A binder for this face of shikimate kinase has to solve a mixed problem. The site is a shallow greasy patch of small side chains, ringed by positive arginines and a few acidic residues. Oily groups must fit the patch without crowding it, and charged groups must meet the right partner. The enzyme, from Paraburkholderia, phosphorylates shikimate on the route to aromatic amino acids. The binder is a nanobody, a single small antibody domain.

No one has measured binding here: the structures and the outcomes alike are computed predictions.

Target, shikimate kinase: MNARRVVVTDVGELAEALRPVAGGLITFDGCDGAGKTTLALKLSEALGHEVVDVDKHLNRQMGEYVKAIRLSELASDVESAFARSPVVLLSGICMRQVLVAINRIATVAVYVQRNTPMGLAGDSDFIDVESGLEASKDVLSFFTELDREVYAYHRAYRPRENADIVFTRIAH
Starting nanobody: DVQLQASGGGSVQAGGSLRLSCVASQNLEGFIVIGWYRQVPGSQRERVALIFYGVATYAGSVEGRFTISRDNAKNSIYLQMNNLKPEDSAVYYCRALGKYDYWGQGTQVTVSS

The predicted pose of the binder on its target:
């Protein structure tokens, strides 16, 4: 068998694939602006699960993304969501790192990827570094502080490689 | 309630082969994810090979060397591991995700150089 990846492009198909899950944490990881929270909200509408958004727990006065998370607040919000729903949808970037920080494990890990209209990954440098293919120095010079953190995260944690499902959307 | 028992681990020299088996207490048809994960102490568990919607996928580090398969008549999942490398050393866990998430207890694979 030579399949490279389980890739889903349709929200309805993803909802049906996840419907049998009766408990646990479904996580949505990917680059900033990939559409993670939008997907989680659409799945919440289809499946009735609670949604927690990591971005709502950021301390805006902090520098780095993960260090800016109010971890006790996030952990408490996840705990409260589980009190209301046996399945919780959690969206954010650097998710594998965030999960370690709040002592949680994903039941289903979804990586959200935007593609160009040509069908190529829109965040290819971040995906490529998971396999050791480093971006050029010119590309790296344009990275914001957040881009550098997310890039280092992809190198170290390989969120796409370790996802159960890759969900792709066409960016126009 | 599904119980999974993993076996077939052991010690092998680099370049060698092992075949892992995972026997389920009931039929695994209809499960969303079935497959193998591995963990080295102090690291997060990582995906090795899984079947989702009947499609087998592999981690890039094992593609071409490892093959996942299943035998529904025996309620079993297999991982054939060829051309083993020291970095493949880990505890290997089988998994079945359906209505609930079930994990085996793990089997140790040790590859010496």
């Amino acid at each position: 068998m030579n399949a490279r990846r389980v890739v889903v492009t349709d929200v309805g198909e993803l909802a049906e694939a996840l419907r049998p899950v009766a408990g646990g944490l479904i996580t949505f990881d990917g680059c900033d602006g990939a559409g993670k929270t939008t997907l989680a909200l659409k799945l919440s509408e289809a499946l009735g699960h609670e949604v927690v958004d990591v971005d709502k727990h950021l301390n805006r006065q902090m520098g780095e993304y993960v260090k800016a998370i109010r971890l006790s607040e996030l952990a408490s919000d996840v705990e409260s969501a589980f009190a209301r729903s046996p399945v919780v949808l959690l969206s954010g970037i650097c998710m594998r790192q965030v999960l370690v920080a709040i002592n949680r494990i994903a039941t289903v890990a979804v990586y959200v990827q935007r593609n160009t209209p040509m069908g190529l990954a829109g965040d290819s440098d971040f995906i490529d570094v998971e396999s050791g293919l480093e971006a050029s120095k010119d590309v790296l010079s344009f990275f914001t502080e957040l881009d550098r953190e997310v890039y280092a995260y992809h190198r170290a944690y390989r969120p796409r490689e370790n996802a159960d499902i890759v969900f792709t959307r066409i960016a126009h | 309630d599904v119980q999974l028992q993993a076996s077939g681990g052991g010690s092998v020299q680099a370049g060698g082969s092992l075949r892992l088996s995972c026997v389920a207490s009931q039929n695994l048809e209809g499960f969303i994810v079935i497959g193998w994960y591995r963990q080295v102490p102090g690291s997060q568990r990582e995906r090795v090979a899984l079947i989702f919607y009947g499609v087998a996928t592999y981690a890039g580090s094992v593609e071409g060397r490892f093959t996942i398969s299943r035998d529904n008549a025996k309620n079993s999942i297999y991982l054939q591991m060829n051309n083993l490398k020291p970095e493949d050393s880990a505890v290997y866990y089988c998994r079945a995700l359906g209505k609930y998430d079930y994990w085996g207890q793990g089997t140790q694979v040790t590859v010496s150089s």

Numbering simply runs along each chain as shown, not by an antibody scheme. In the starting model, the binder's Phe52 sits against the target's Val6, Val8, Ala17 and Ile165. The binder's Arg95 pairs with the target's Asp164, and its Glu46 with the target's Arg158. Each variant below changes the working design, which is the best so far.

Q: Is binding better after G54Y, or not?
A: Not; it is predicted to be worse, so the working design stays. Gly54, in CDR2, only grazes the target's Met1. With Tyr54 the model no longer places the binder confidently. A bulky ring may not suit this spot, though the contacts say little.

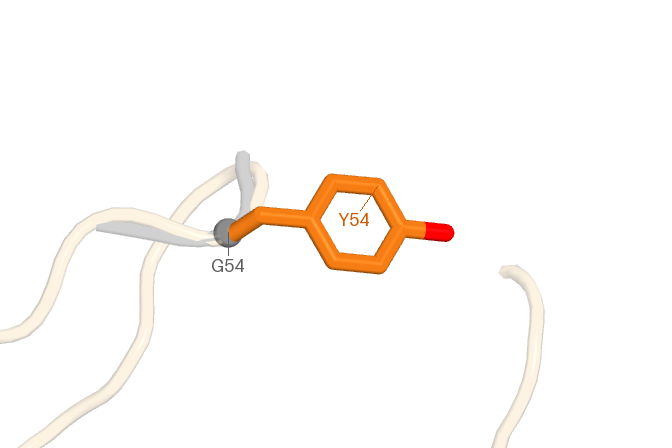
G54Y, with the old side chain in gray and the new one in orange; no target residue, which would be blue, is close enough to be drawn. Here and below, any dashes link polar atoms that lie close in one sampled model; the description keeps to bonds found in a majority of the models.

Q: Thinking about L50I, F52Y and Y58P together for the binder. Worth it?
A: Probably not; a large fall in binding is predicted, and the working design stands. In CDR2, Leu50 rests on the target's Asp164, Phe52 fills the greasy patch, and Tyr58 lightly meets Ala3 and Glu161. None of these contacts survives with confidence. Tyr52 would bring a polar hydroxyl to a nonpolar patch, a possible cost, but the three effects can't be separated.

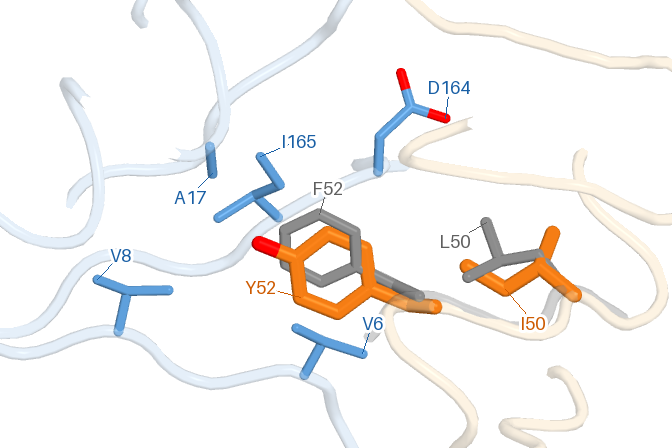
F52Y and L50I laid onto the earlier design's pose, near the target's Val6, Val8, Ala17, Asp164 and Ile165.

Q: True or false: V55I makes the binder a weaker binder of the target.
A: False; it is predicted to become a stronger one, and V55I is carried forward. Val55, in CDR2, lies against the target's Val6. Ile55 is bigger and greasier, yet this model shows it making no steady contact, so the contacts don't explain the gain.

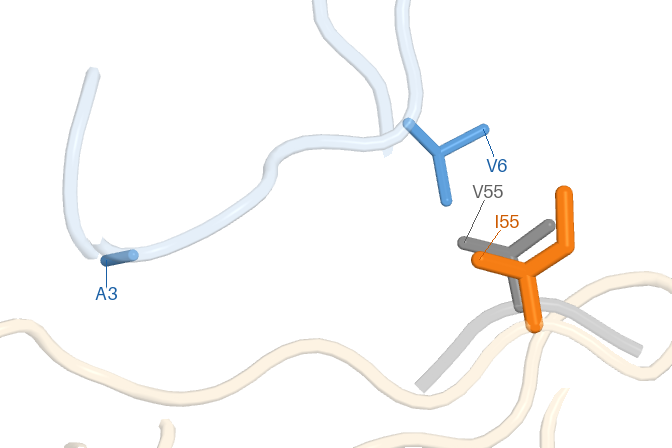
V55I beside the target's Ala3 and Val6.

Q: Does the A59F variant still hold onto the target as well as before?
A: No, it is predicted to hold on far less well, and the substitution is dropped. Ala59, at the end of CDR2, just brushes the target's Glu161. With Phe59 the model finds no trustworthy docking. The likeliest reason is size: a large ring replaces a single methyl group.

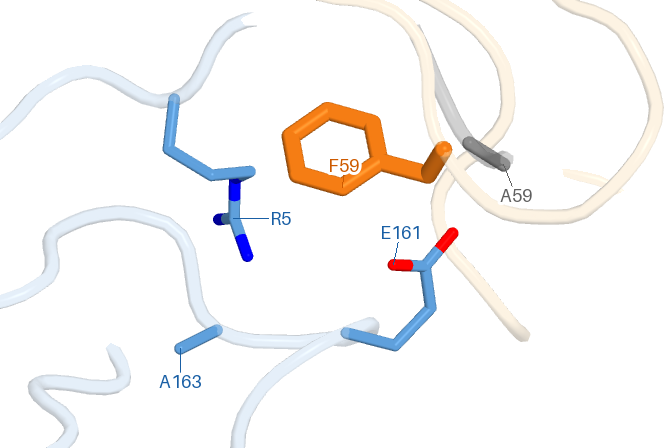
A59F laid onto the earlier design's pose, near the target's Arg5, Glu161 and Ala163.

Q: Does the T57D variant enhance binding of the binder to the target?
A: Yes, it is predicted to enhance it greatly, and T57D joins the working design. Thr57, in CDR2, lies against the target's Arg4, Arg5 and Val6. Asp57 stays beside Arg5 and Val6, adds a salt bridge with Arg5, and its side chain hydrogen-bonds to the backbone of Val6. A negative charge probably suits this arginine-rich edge.

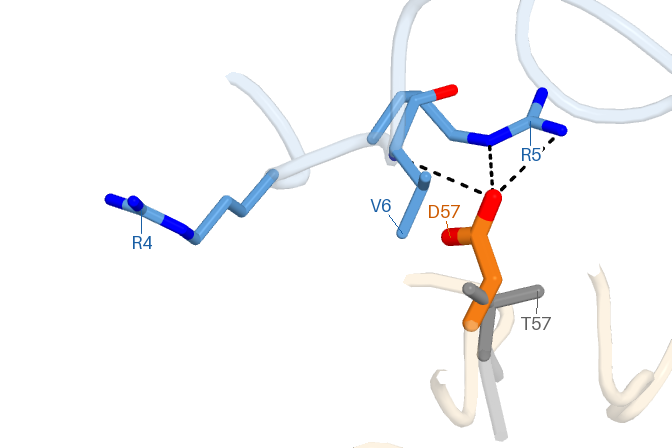
T57D beside the target's Arg4, Arg5 and Val6.

Q: Give a verdict on I32L, L50Y and Y53R together: tighter, looser, or same binding?
A: Looser, by a wide predicted margin; the working design is kept. Before, Ile32 touches the target's Ala17, Leu50 touches Asp164, and Tyr53 sits on Glu13 and Ala17. Afterwards the binder docks elsewhere: Leu32 meets Asp125 and Val139, Tyr50 meets Phe142, and Arg53 pairs with Asp123 and Asp147. Arg53 may be drawn to those acids, but no single substitution can be blamed.

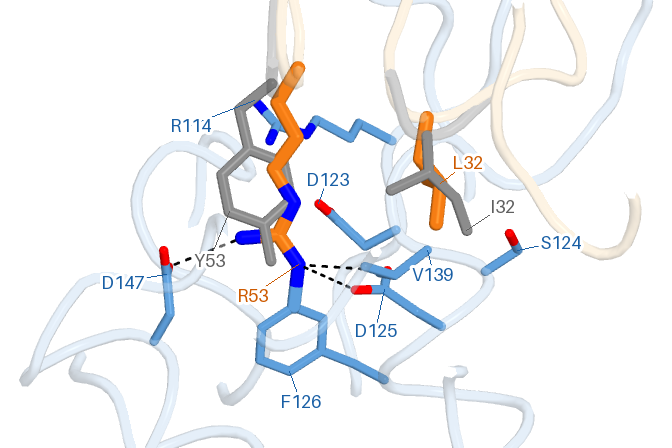
Y53R and I32L, with the old binder laid onto the new pose, near the target's Arg114, Asp123, Ser124, Asp125, Phe126, Val139 and Asp147.

Q: Is binding better after D57T, R95I and G98R, or not?
A: Not; it is predicted to be far worse, and the working design stays. Asp57 loses its salt bridge with the target's Arg5. Arg95, in CDR3, loses one with Asp164 and a side-chain hydrogen bond to the backbone of Thr107. Gly98 only grazed Pro20 and Val21. D57T alone undoes the earlier large gain, so it probably matters here; the shares of the other two are unknown.

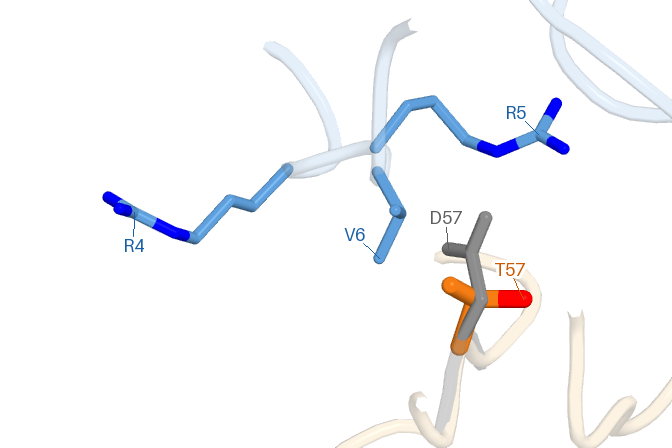
D57T laid onto the earlier design's pose, near the target's Arg4, Arg5 and Val6.

Q: Thinking about K99A for the binder. Worth it?
A: Not for binding; about the same is predicted, so the working design is unchanged. Lys99, in CDR3, rests on the target's Ala22 and bonds to it backbone to backbone. Ala99 gives up the side-chain packing but keeps that bond, which suggests the long side chain adds little.

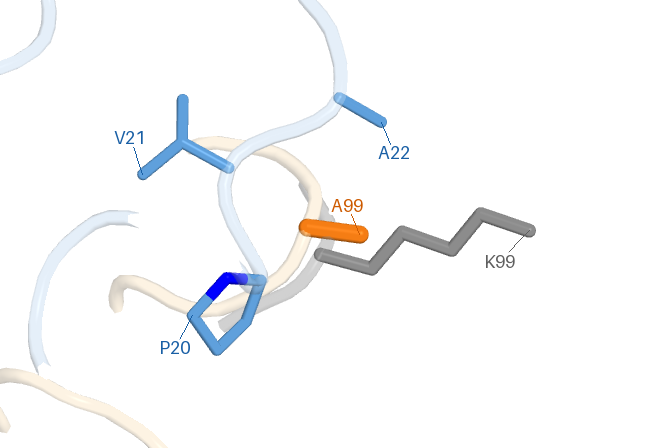
K99A beside the target's Pro20, Val21 and Ala22.

Q: True or false: Y58R makes the binder a weaker binder of the target.
A: True, it is predicted to become weaker, and the working design stays. Tyr58 lightly meets the target's Arg4 and Glu161; Arg58 keeps only the light touch on Glu161. A positive charge near Arg4 may be unwelcome, but such faint contacts explain little.

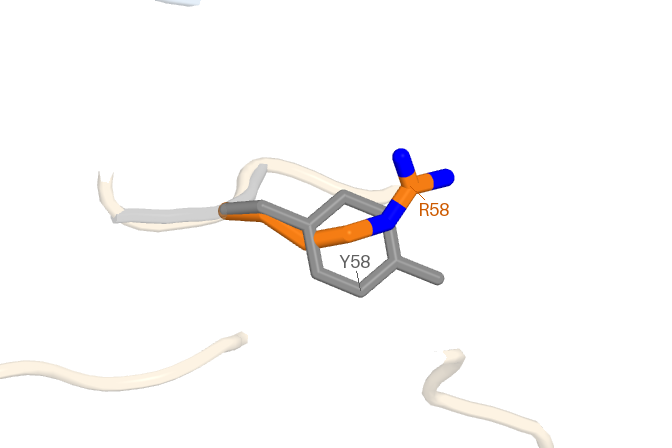
Y58R, with no target residue close enough to be drawn.

Q: Does the D57E variant still hold onto the target as well as before?
A: Yes, about as well, by prediction, which leaves the working design as it was. Glu57 repeats all that Asp57 does: contact with the target's Arg5 and Val6, the salt bridge with Arg5, and the side-chain hydrogen bond to Val6's backbone. The acidic group seems to matter more than the chain's length.

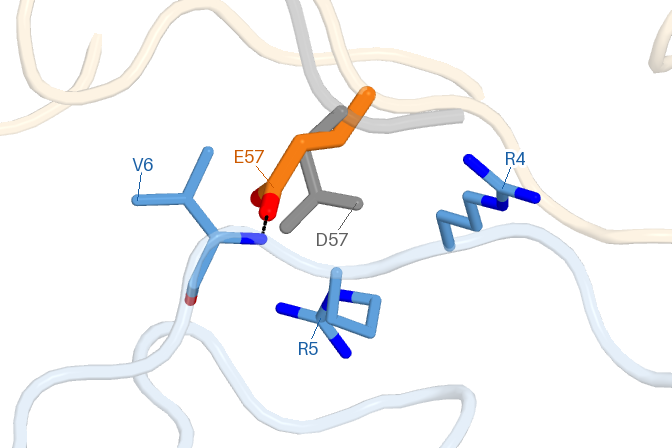
D57E beside the target's Arg4, Arg5 and Val6.

Q: Does the variant with D57T, R95F and G98L enhance binding of the binder to the target?
A: No, it is predicted to reduce binding severely, and the working design stands. The salt bridges to the target's Arg5 and Asp164 both go, and no confident docking remains. Phe95 is large but uncharged, so it can't replace Arg95's pairing with Asp164. D57T again reverses a known gain, so the loss can't be pinned on position 95.

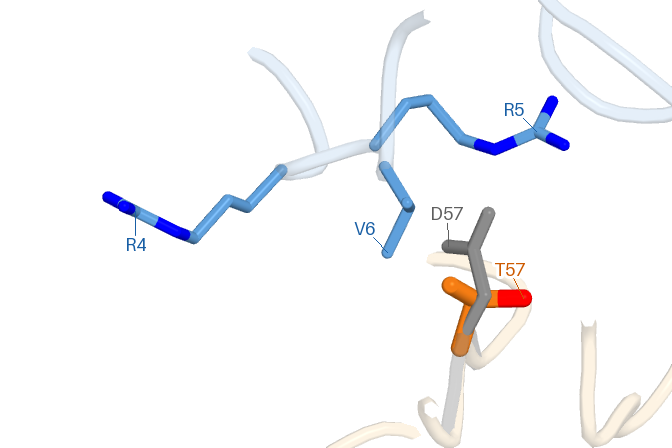
D57T laid onto the earlier design's pose, near the target's Arg4, Arg5 and Val6.

Q: Give a verdict on G98P: tighter, looser, or same binding?
A: Looser, and by a lot, according to the prediction; the working design is kept. Gly98 only grazes the target's Pro20 and Val21, so little direct contact is at stake. Proline is rigid where glycine is flexible, and that may disturb the shape of CDR3.

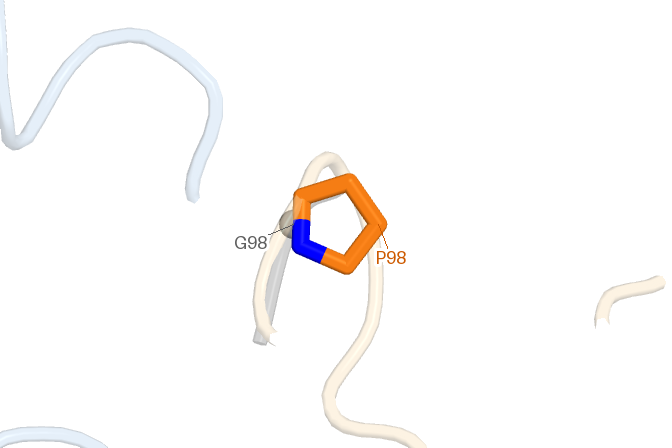
G98P, with no target residue close enough to be drawn.

Q: Is binding better after G98L, or not?
A: Not better; it is predicted to be about unchanged, and the working design stays. Leu98 settles against the target's Pro20, where Gly98 barely reached. A bigger side chain is evidently tolerated in the model, so size alone doesn't explain proline's failure here.

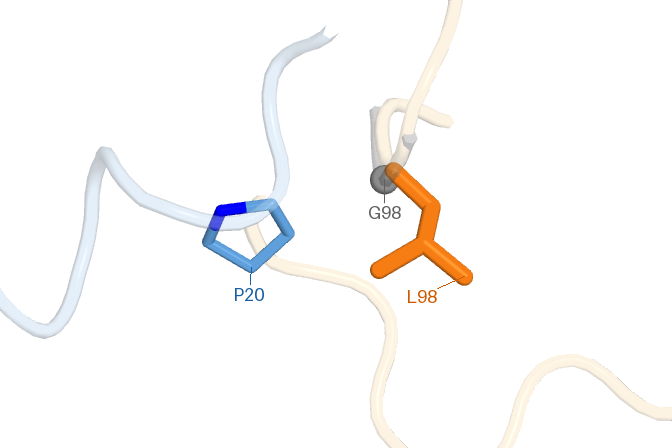
G98L beside the target's Pro20.

Q: Thinking about I55T for the binder. Worth it?
A: Not for binding; no real change is expected, and Ile55 remains. Both Ile55 and Thr55 lie against the target's Val6. Thr is smaller and more polar, so this edge position doesn't seem to depend on a purely greasy side chain.

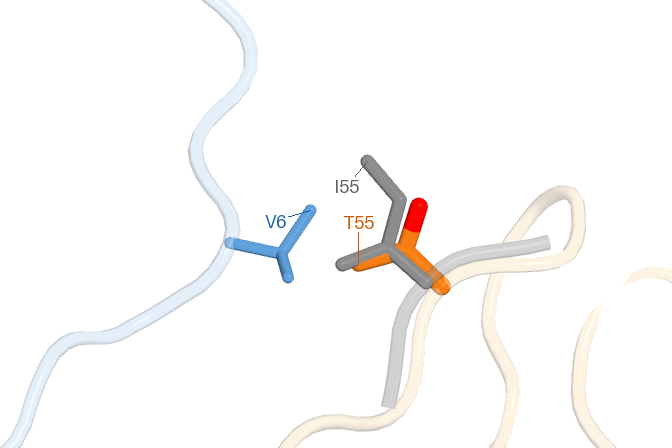
I55T beside the target's Val6.

Q: True or false: Y53K, A56R and Y100F together make the binder a weaker binder of the target.
A: False; its predicted binding barely shifts, and the working design is unchanged. Tyr53 had touched the target's Glu13 and Ala17, with a side-chain hydrogen bond to Glu13's backbone. Lys53 instead forms a salt bridge with Glu13 and bonds to Val7's backbone. Arg56 still only brushes Val6, and Phe100 still rests on Ala22. Arg45's backbone bond to Arg96 is lost, so gains and losses may cancel.

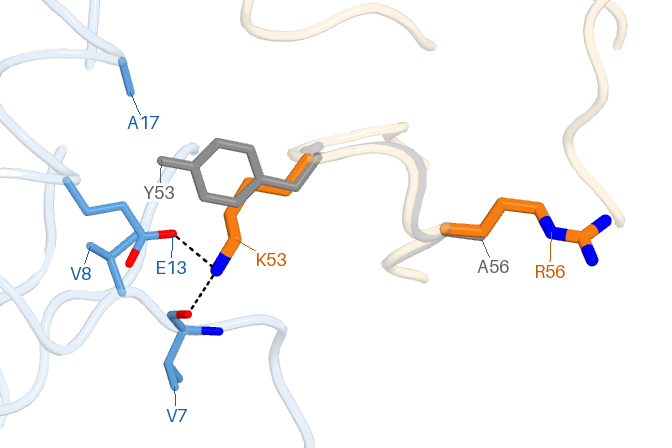
Y53K and A56R near the target's Val7, Val8, Glu13 and Ala17.

Q: Does the D101H variant still hold onto the target as well as before?
A: No, it is predicted to hold on far less well, so Asp101 stays. This CDR3 residue lies against the target's Thr107, and with His101 the docking is no longer confident. The larger ring may not fit there.

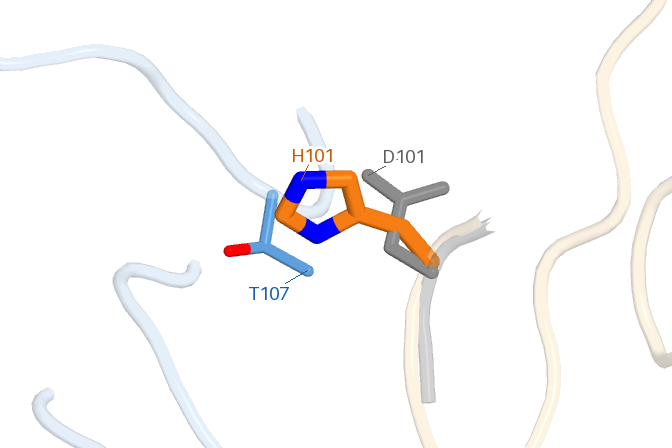
D101H beside the target's Thr107.

Q: Does the variant with V33I, A56P and A59V enhance binding of the binder to the target?
A: Yes, it is predicted to enhance binding, and all three substitutions are carried forward. Val33, in CDR1, had no steady contact; the larger Ile33 reaches the target's Asp164. Pro56 and Val59 still only brush Val6 and Glu161. Arg47's side chain also gains a hydrogen bond to Ala163's backbone. The new contacts may help, but the credit can't be divided.

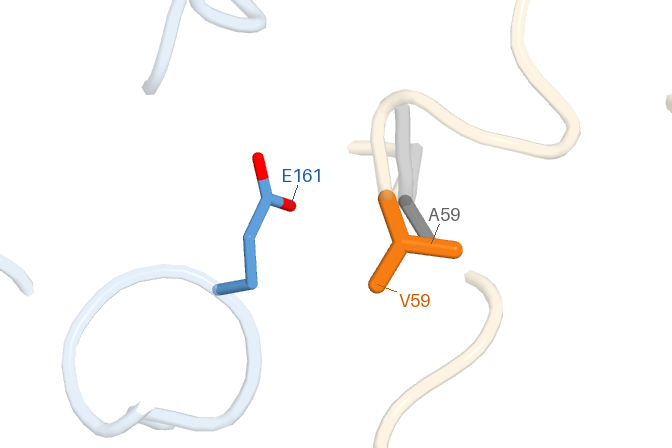
A59V beside the target's Glu161.

Q: Give a verdict on D101T: tighter, looser, or same binding?
A: About the same, by prediction, and the working design stays. Thr101 keeps the contact with the target's Thr107, so the negative charge of Asp101 seems unnecessary. Leu97 now meets Val108 and Tyr100 meets Gly23, without a clear predicted benefit.

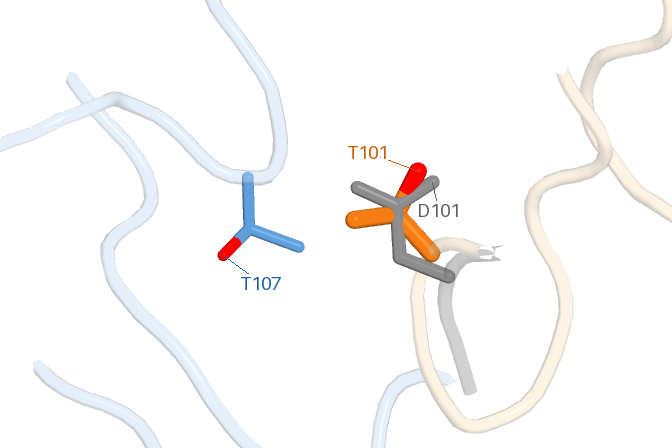
D101T beside the target's Thr107.

The best design overall carries V33I, V55I, T57D, A56P and A59V, and is predicted to bind far better than the start.

Final nanobody: DVQLQASGGGSVQAGGSLRLSCVASQNLEGFIIIGWYRQVPGSQRERVALIFYGIPDYVGSVEGRFTISRDNAKNSIYLQMNNLKPEDSAVYYCRALGKYDYWGQGTQVTVSS

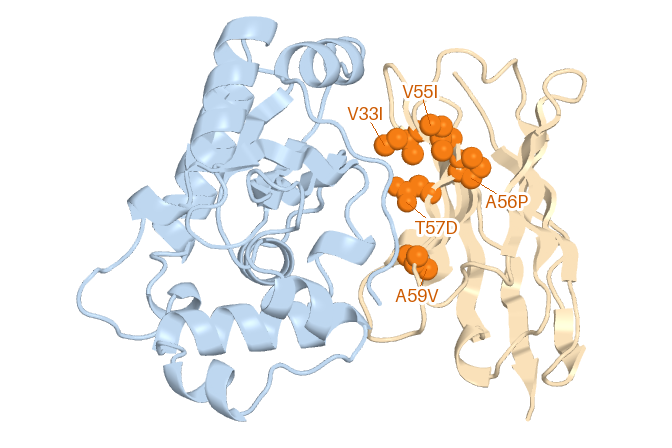
The whole final complex, with the target in pale blue, the binder in pale orange, and the side chains that differ from the start as orange spheres.

So what does this target want from a binder? Above all, the predictions favor an acid at position 57, Asp or Glu, facing the target's Arg5 and the backbone of Val6. Position 55 accepts Ile or Thr about equally, with Ile favored over Val. Keep Phe52 in the greasy patch and Arg95 opposite Asp164: their contacts look sound, though both were changed only in combinations. The framework run from Gln44 to Arg47 supplies polar and charged contacts along the edge and was never altered.

Around CDR2, avoid Tyr at 54, Phe at 59 and Arg at 58. Ile33, Pro56 and Val59 are favored as a set, not individually. In CDR3, avoid Pro at 98, where Gly or Leu serves, and His at 101, where Asp or Thr serves. Lys99's side chain looks dispensable, while its backbone bond to Ala22 persists. Lys53 is tolerated in company; Arg53 appeared only in a combination that docked elsewhere.